# Mutational analysis of a minibinder against a bacterial dioxygenase-family protein

The target was a bacterial protein of the phytanoyl-CoA dioxygenase family. The site, formed by several strands and their surrounding loops, was approached by a helical minibinder of 72 residues.

Target sequence: MLTDEDLWYFKTTGFHQVRGTLPEELVDRLNAVTDAQISDIIEPIVWEDKNERTPDKVRRLSKIFDRDKVYHEAATHTIILNALESIMGPNIEILTNKHNHIMVRPGGSYPVPWHSGEEPYDHMILTGLIYLEESTMENGCIRIVPGSHNRPFNNKRRPQKQRDDFRDTDHYYRSVPMPMPKGGILLFNDCCFHGSDTNVTDRSRRSMTVAYRAHDAHDVIKEDPEKILIHGEKAYNGHPSPFPKTW

Starting binder sequence: SIREKLEKIVEKYGVGGIDNLMDLVEFYDLSDKKFREHFVMSVIDHFMSEDDPYDEVVDELAEAIEEYLKEQ

Backbone model:
Amino acid sequence: MLTDEDLWYFKTTGFHQVRGTLPEELVDRLNAVTDAQISDIIEPIVWEDKNERTPDKVRRLSKIFDRDKVYHEAATHTIILNALESIMGPNIEILTNKHNHIMVRPGGSYPVPWHSGEEPYDHMILTGLIYLEESTMENGCIRIVPGSHNRPFNNKRRPQKQRDDFRDTDHYYRSVPMPMPKGGILLFNDCCFHGSDTNVTDRSRRSMTVAYRAHDAHDVIKEDPEKILIHGEKAYNGHPSPFPKTW
Amino acid sequence: SIREKLEKIVEKYGVGGIDNLMDLVEFYDLSDKKFREHFVMSVIDHFMSEDDPYDEVVDELAEAIEEYLKEQ
Repeated sequence: MLTDEDLWYFKTTGFHQVRGTLPEELVDRLNAVTDAQISDIIEPIVWEDKNERTPDKVRRLSKIFDRDKVYHEAATHTIILNALESIMGPNIEILTNKHNHIMVRPGGSYPVPWHSGEEPYDHMILTGLIYLEESTMENGCIRIVPGSHNRPFNNKRRPQKQRDDFRDTDHYYRSVPMPMPKGGILLFNDCCFHGSDTNVTDRSRRSMTVAYRAHDAHDVIKEDPEKILIHGEKAYNGHPSPFPKTW
Repeated sequence: SIREKLEKIVEKYGVGGIDNLMDLVEFYDLSDKKFREHFVMSVIDHFMSEDDPYDEVVDELAEAIEEYLKEQ
């Protein structure tokens, strides 16, 4: 469970690095299943080059919750659920049409540009990054701009031109890097500005990406008919109650 | 306009919302082939739904950019 200081820090910055890691045997199983999915070319896959569909060109394994139960086991591990419950309450779901994948960051990959999630959601969506392999400064760990989730929705951010210079931006100078151990979990508000520099190592780095929200959150843009209740209960769906009594 | 072309793709597939795609247009120099490739992959990586058809979205983004560049 998160302390009051942890909750204040999360509310202020928009992110939380979960203390501890998934059990090593669970991470080993995640990697073993992922290796098999890649070697057997199990679709749906996003490719580094859609004209060269070989295992070394996998950028993303999509729809991972349809692939193997190990992914669900990892995403619902008690160390993650305890943190999620502290942040968003007891009734938690996973979205399956958003952040339902394994990302592979190959050596020499282009930077992930500065971005945030969609602003139209009425309630917080929490992105979970579960690291199958260690994330470091050298292999392009995520960077997050602290407090950037609190921007007014009607204030348009002025676009900043960036050509190959991920580091020559206001976002970079205001951001903090988030290196994470193998099996570590980073939770962040989807509306935080985030990006990643190039992986300058010669090794790929894999992470699992999950979208969490409170079950009674309202989503007016795109419904996920296959969202998964992972904690708590489906208390009531038919009453026009605007919000849970607690936060 | 590139905005109008991208709005059609957003409406058809729901990829990321038009303001996010326009941020990428401002971020990348689309007259450069390398940055067009980076633009497309950024849309795929960050704004495509898990339900969206990868091959079609890639092809339609590339076409929209090519049409825009011809109009310049």

In the starting design, binder helix 2 lay against target P113, helix 3 ran past target Y110, R59 and H115, and helix 4 met target V46, K50 and R53. The loop between helices 3 and 4 reached target K63 and N97.

All structures were modelled, and each change's effect on binding was computed rather than measured. Every mutant was made from and compared with the reference, the best design up to that point, and its mutations were carried forward only if it improved on that design.

## E26D/Y54R

E26D/Y54R gave a predicted loss. In the reference, binder Y54 on helix 4 rested against target V46 and K50 and hydrogen-bonded to the backbone of target W47, while E26 on helix 2 only grazed target P159 to K161. The mutant could not be placed reliably. Arginine may be a poor substitute for an aromatic ring beside the positively charged K50.

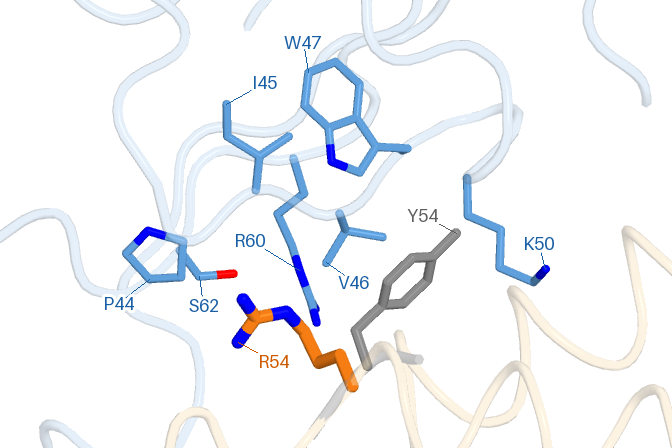
Binder Y54R near target V46, W47 and K50, with the old side chain in gray, the new one in orange and target residues in blue. These views use one predicted model apiece and draw its polar contacts as dashes; only those that persist from model to model count as bonds in the text.

## D45W/Y54W

D45W/Y54W was predicted to be harmful. Binder D45 on helix 3 had formed a salt bridge with target R59 and touched M103, and Y54 had covered target V46. No dependable complex emerged. Tryptophan cannot supply the salt bridge and adds bulk at both positions, so either mutation could have been responsible.

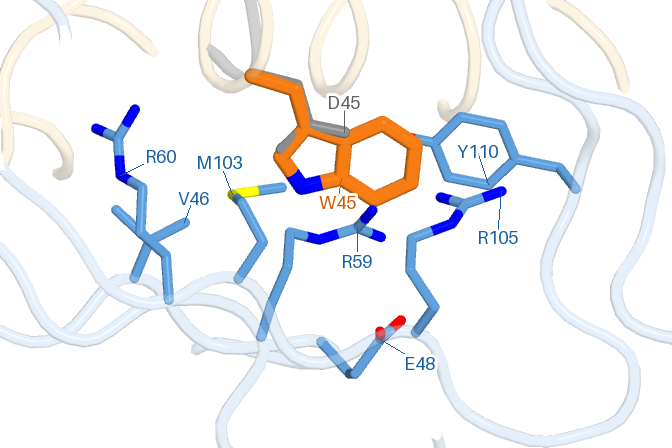
Binder D45W, overlaid on the reference pose, with target R59, R60 and M103.

## F27N/S49P

F27N/S49P produced a predicted gain and became the reference. On helix 2, F27 had leaned on target P113 and Q162, whereas N27 only skimmed target Q160 to R163. In the binder loop, P49 gave up the serine's hydrogen bond to the target N97 backbone, but neighboring E50 gained hydrogen bonds to target N97 and N100. Since both mutated residues made less contact, the benefit may have been indirect, perhaps through proline stiffening the loop.

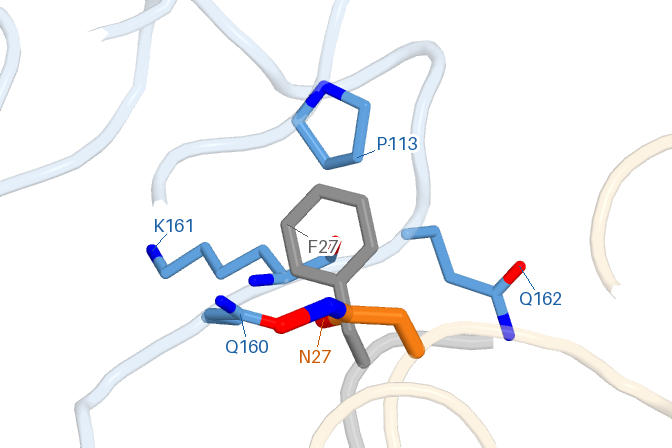
Binder F27N beside target P113, Q160, K161 and Q162.

## F35I/S42D

For F35I/S42D, both on helix 3, the result was a predicted loss. Position 35 exchanged a marginal contact with target Q162 for one with Y110. S42 had brushed target P113, and D42 formed a salt bridge with target R59, while binder E50 lost a backbone hydrogen bond to target N97. The new charge pair was thus not enough, and the contacts offered no clear cause for the loss.

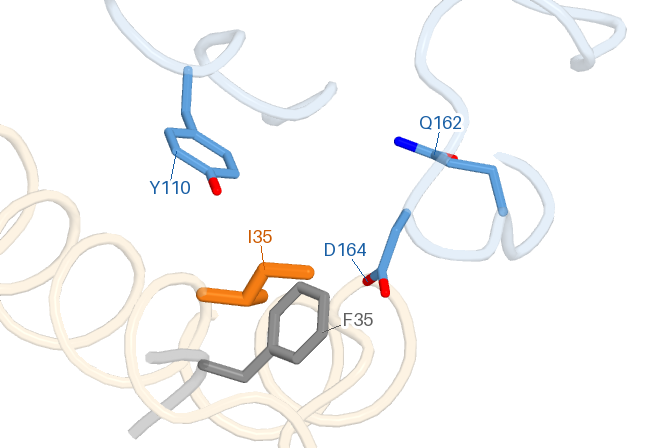
Binder F35I with target Y110, Q162 and D164.

## H38Q/A62L

H38Q/A62L brought a large predicted gain and was carried forward. Q38 on helix 3 kept the histidine's packing against target Y110 and added hydrogen bonds to target E48 and R59. An amide both donates and accepts hydrogen bonds, which plausibly suits this acidic and basic pair. Position 62 on helix 4 had no lasting target contact before or after, although leucine may have helped the fold.

The binder also shifted, bringing the backbone of its G17 and D19 into hydrogen bonds with target E118 and breaking the bond from its Y54 to target W47. Neither mutation was tested alone.

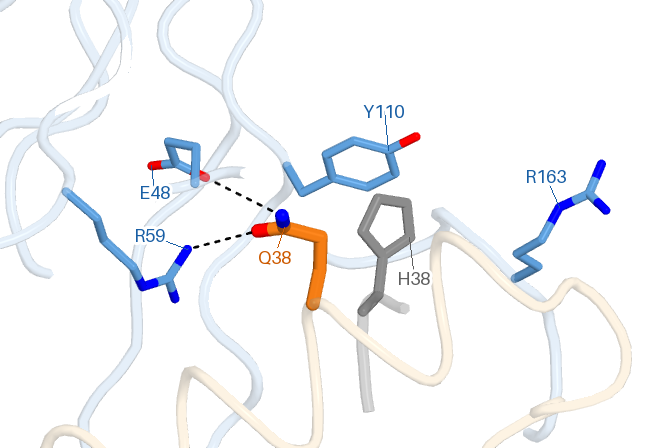
Binder H38Q among target E48, R59 and Y110.

## L24R/D59L

L24R/D59L was predicted to be very harmful. L24 on helix 2 had sat against target P113, and D59 on helix 4 had paired with target K50. The mutant's position was uncertain, but it put a charge into a nonpolar contact and removed one from a salt bridge, probably mismatching both patches.

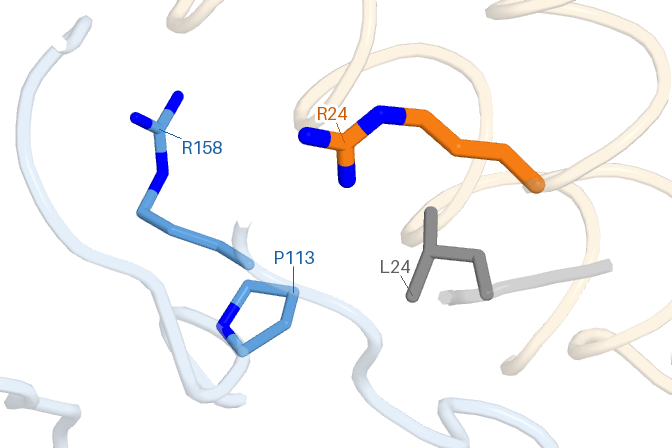
Binder L24R near target P113 and R158.

## D51E/Y54F

D51E/Y54F led to a large predicted loss. Loop residue D51 had contacted target K63, and Y54 had lain on target V46. Both changes were conservative, yet no reliable pose was found. The contacts did not explain this, particularly as the Y54 hydrogen bond was already absent from the reference.

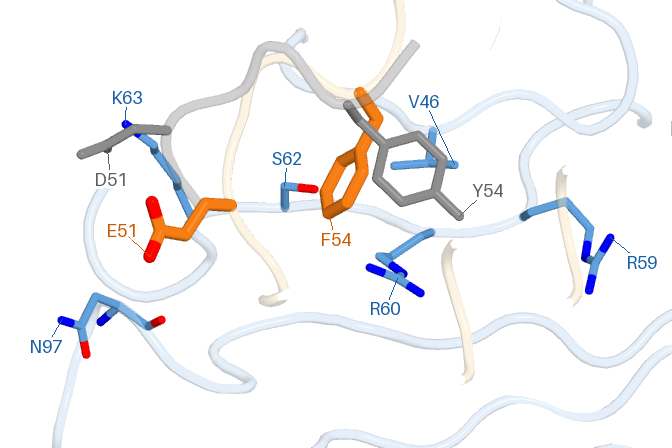
Binder Y54F and D51E with target V46, R60 and K63.

## F35Y/P49N

With F35Y/P49N, the prediction was a loss. F35 had packed against target Y110 and R163, whereas Y35 scarcely reached target D164. Position 49 moved from target K222 to N97. As the binder shifted, its loop gained contacts with target N97 and K98, but its D19 let go of target E118. The added loop contacts apparently did not repay those given up.

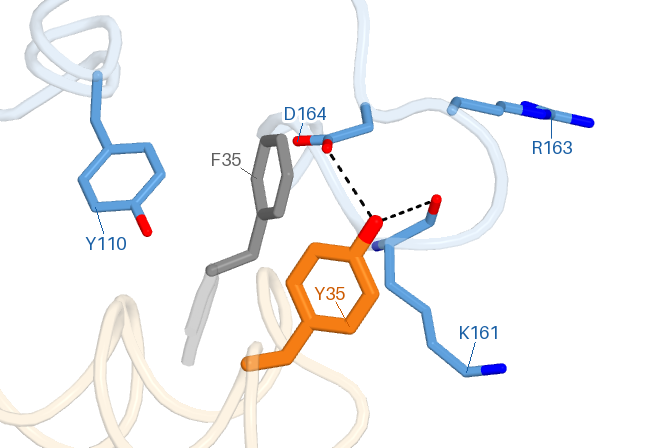
Binder F35Y near target Y110, R163 and D164.

## I18T/E50D

I18T/E50D was predicted to be strongly harmful. I18 on helix 2 had been only at the edge of target E118, but loop residue E50 had hydrogen-bonded to target H101 and to the backbone of K63, N97, H99 and N100. Aspartate is one carbon shorter and may not span that network, although no trustworthy pose was available to check this.

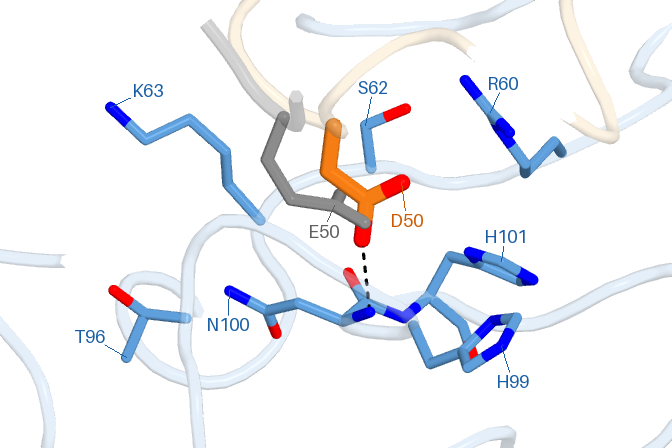
Binder E50D with target K63, H99, N100 and H101.

## E26F/K34M

E26F/K34M resulted in a large predicted loss. E26 had bonded to target K161 through its backbone, and K34 on helix 3 had lain along target Y110. In principle the new residues could preserve both contacts, but the mutant had no well-defined placement, leaving the cause open.

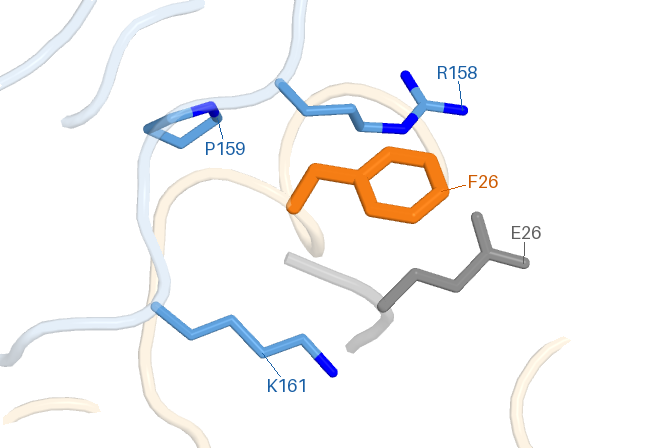
Binder E26F, superimposed on the reference pose, beside target R158, P159 and K161.

## S42E/P49Q

S42E/P49Q carried a large predicted loss. E42 still touched target P113 but lacked the serine's hydrogen bond to target R59. Q49 stayed against target K222 and added a hydrogen bond to N97. The binder moved, and its G17 and D19 lost their backbone bonds to target E118. Together with the S42D mutant, this suggested that position 42 suits a small neutral residue better than an acid, despite the nearby arginine.

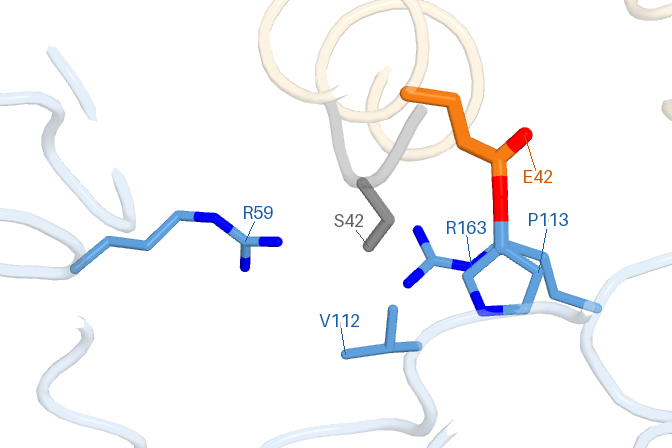
Binder S42E with target R59, V112 and P113.

## M41Q/S42D

The M41Q/S42D mutant was predicted to bind far more weakly. These helix 3 neighbors had both engaged target R59, M41 by packing and S42 by a hydrogen bond. The new complex could not be modelled with confidence. Glutamine may offer the arginine a poorer packing surface, and an acid at position 42 again accompanied a loss.

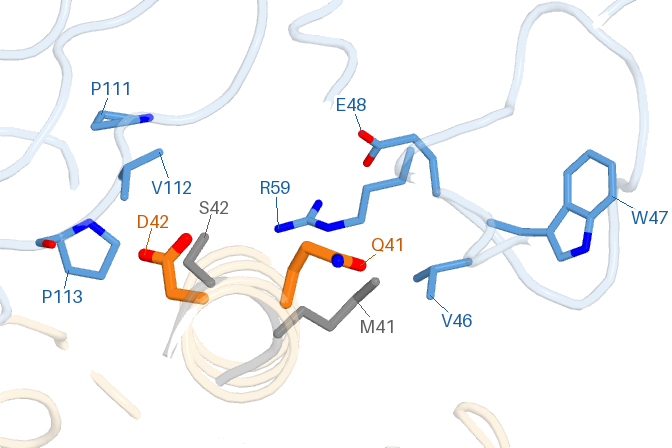
Binder S42D and M41Q, laid onto the reference pose, with target E48, R59 and P113.

## N20R/D32E

N20R/D32E gave a large predicted loss. N20 on helix 2 had touched target H115 and hydrogen-bonded to S116 and E118, whereas R20 bonded only to the target G117 backbone. Loop residue D32 had formed a salt bridge with target R163, but E32 found no stable partner. The pose shifted, and binder G17 and D19 lost their bonds to target E118. Both positions appeared to fit the shorter side chain better.

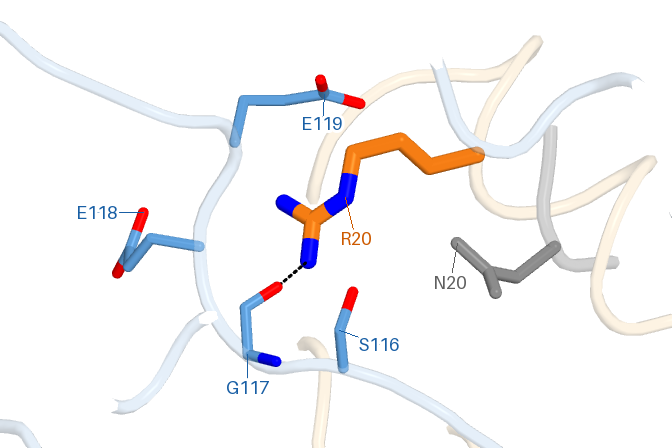
Binder N20R near target S116, G117 and E118, with the reference binder laid onto the mutant's pose.

## I18W/K34L

I18W/K34L was predicted to be highly harmful. I18 had made only glancing contact with target E118, and K34 had rested on target Y110. No convincing pose was obtained. As in the K34M mutant, a nonpolar residue had replaced the lysine, hinting that its charge or reach mattered, though the bulk of W18 could also have been the cause.

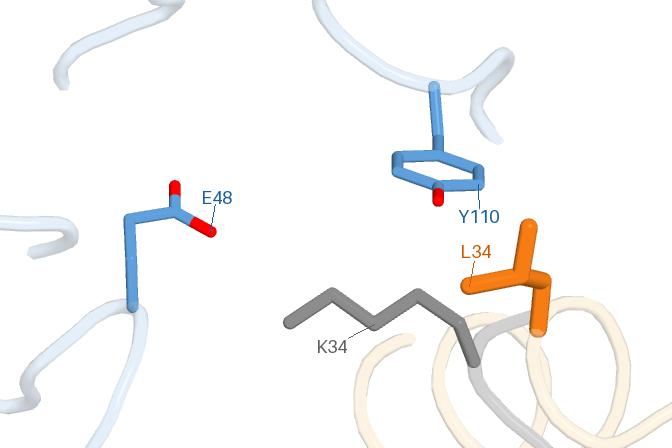
Binder K34L, overlaid on the reference pose, beside target E48 and Y110.

## M41Y/F47T

For M41Y/F47T, the predicted loss was large. Y41 still lay against target R59, as methionine had. At the end of helix 3, F47 had covered target G117 and E118, while the smaller T47 only brushed target N97 and K98. Binder L24 and Y28 also came away from target P113, although binder F35 moved onto it. Removing the ring at position 47 may have loosened the hold on this target loop.

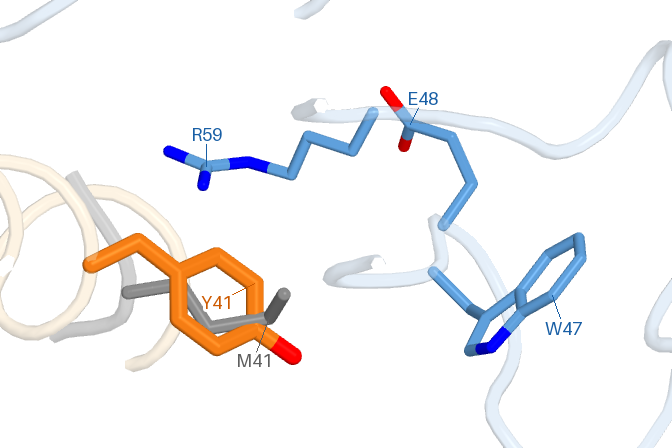
Binder M41Y with target W47, E48 and R59.

## E26Y/D29M

E26Y/D29M was predicted to be severely harmful. The E26 backbone had bonded to target K161, and loop residue D29 had sat against target R163. Removing acids near this basic target loop may have weakened electrostatic attraction, but the mutant's pose was too uncertain to support a firm explanation.

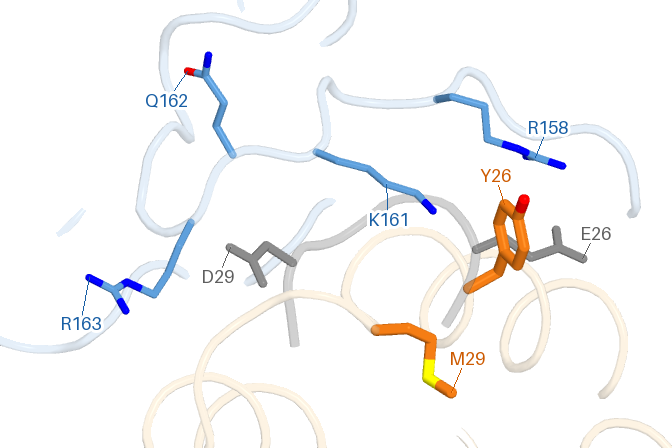
Binder D29M and E26Y, superimposed on the reference pose, with target R158, K161 and R163.

## E26W/F39M

E26W/F39M was predicted to be helpful and became the reference. W26 exchanged the backbone bond to target K161 for packing along target R157, R158 and P159, where a broad indole ring could suit the arginine and proline surfaces. M39 on helix 3 retained the phenylalanine's contact with target P113. Binder D23 switched its salt bridge from target R158 to R157, and binder M48 gained a backbone bond to target R60, while binder E50 lost bonds to target K63 and N97.

An acid at position 26 was therefore dispensable. The earlier losses with phenylalanine and tyrosine there may have reflected their smaller rings or their partner mutations.

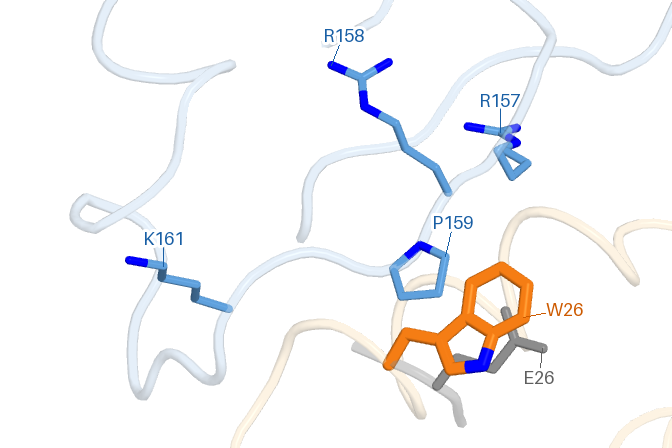
Binder E26W alongside target R157, R158 and P159.

## N27Q/M41W

N27Q/M41W showed a large predicted loss. N27 had nestled against target Q160 and hydrogen-bonded to its backbone, whereas the longer Q27 merely grazed target R158. W41 lay against target E48 in place of the methionine's contact with R59. Each larger side chain lost its predecessor's partner, suggesting that fit mattered more here than added surface.

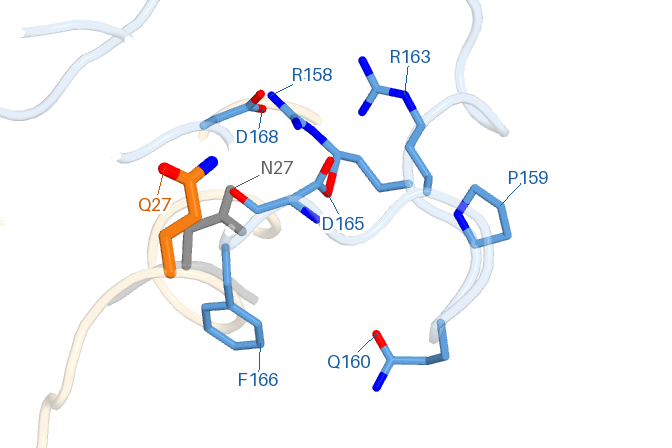
Binder N27Q with target R158, P159 and Q160.

## The final design

The best design was the E26W/F39M mutant, which also carried F27N/S49P and H38Q/A62L. It was predicted to bind far better than the starting design, and its interface was modelled with confidence.

Final binder sequence: SIREKLEKIVEKYGVGGIDNLMDLVWNYDLSDKKFREQMVMSVIDHFMPEDDPYDEVVDELLEAIEEYLKEQ

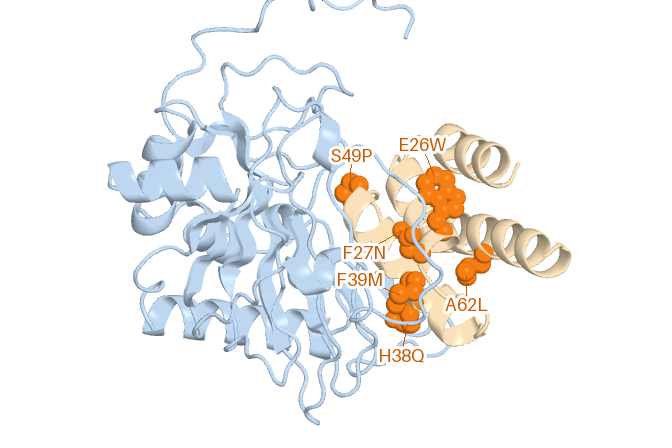
The whole final complex, with the target in pale blue, the binder in pale orange and the side chains that differ from the start as orange spheres.

## What the predictions favored

Because mutations came in pairs, preferences at single positions remained inferences. Along binder helix 3, the predictions favored varied chemistry around target R59: an amide at 38, a flexible nonpolar chain at 41, a small hydroxyl at 42 and an acid at 45. Binder K34 and F35 covered target Y110, while L24, Y28 and M39 gave target P113 a nonpolar surface.

Around target H115 to E118, the favored arrangement combined backbone hydrogen bonds from binder residues 17 to 20 with a short amide at 20 and an aromatic ring at 47. Target R157 to Q160 was best met by an acid at binder position 23, tryptophan at 26 and asparagine at 27. Proline at 49, glutamate at 50 and aspartate at 51 suited the binder loop facing target R60 and K63. Helix 4 supplied tyrosine at 54 for target V46, and acids at 55 and 59 for target R53 and K50.

The predictions argued against acids at binder position 42, arginine at 20 or 24, bulky rings at 41 or 45, nonpolar residues at 34 or 59, and replacement of F35 or Y54. Even one-carbon changes in length at 27, 32, 50 and 51 accompanied large predicted losses, so these polar contacts appeared to depend on reach as well as chemistry.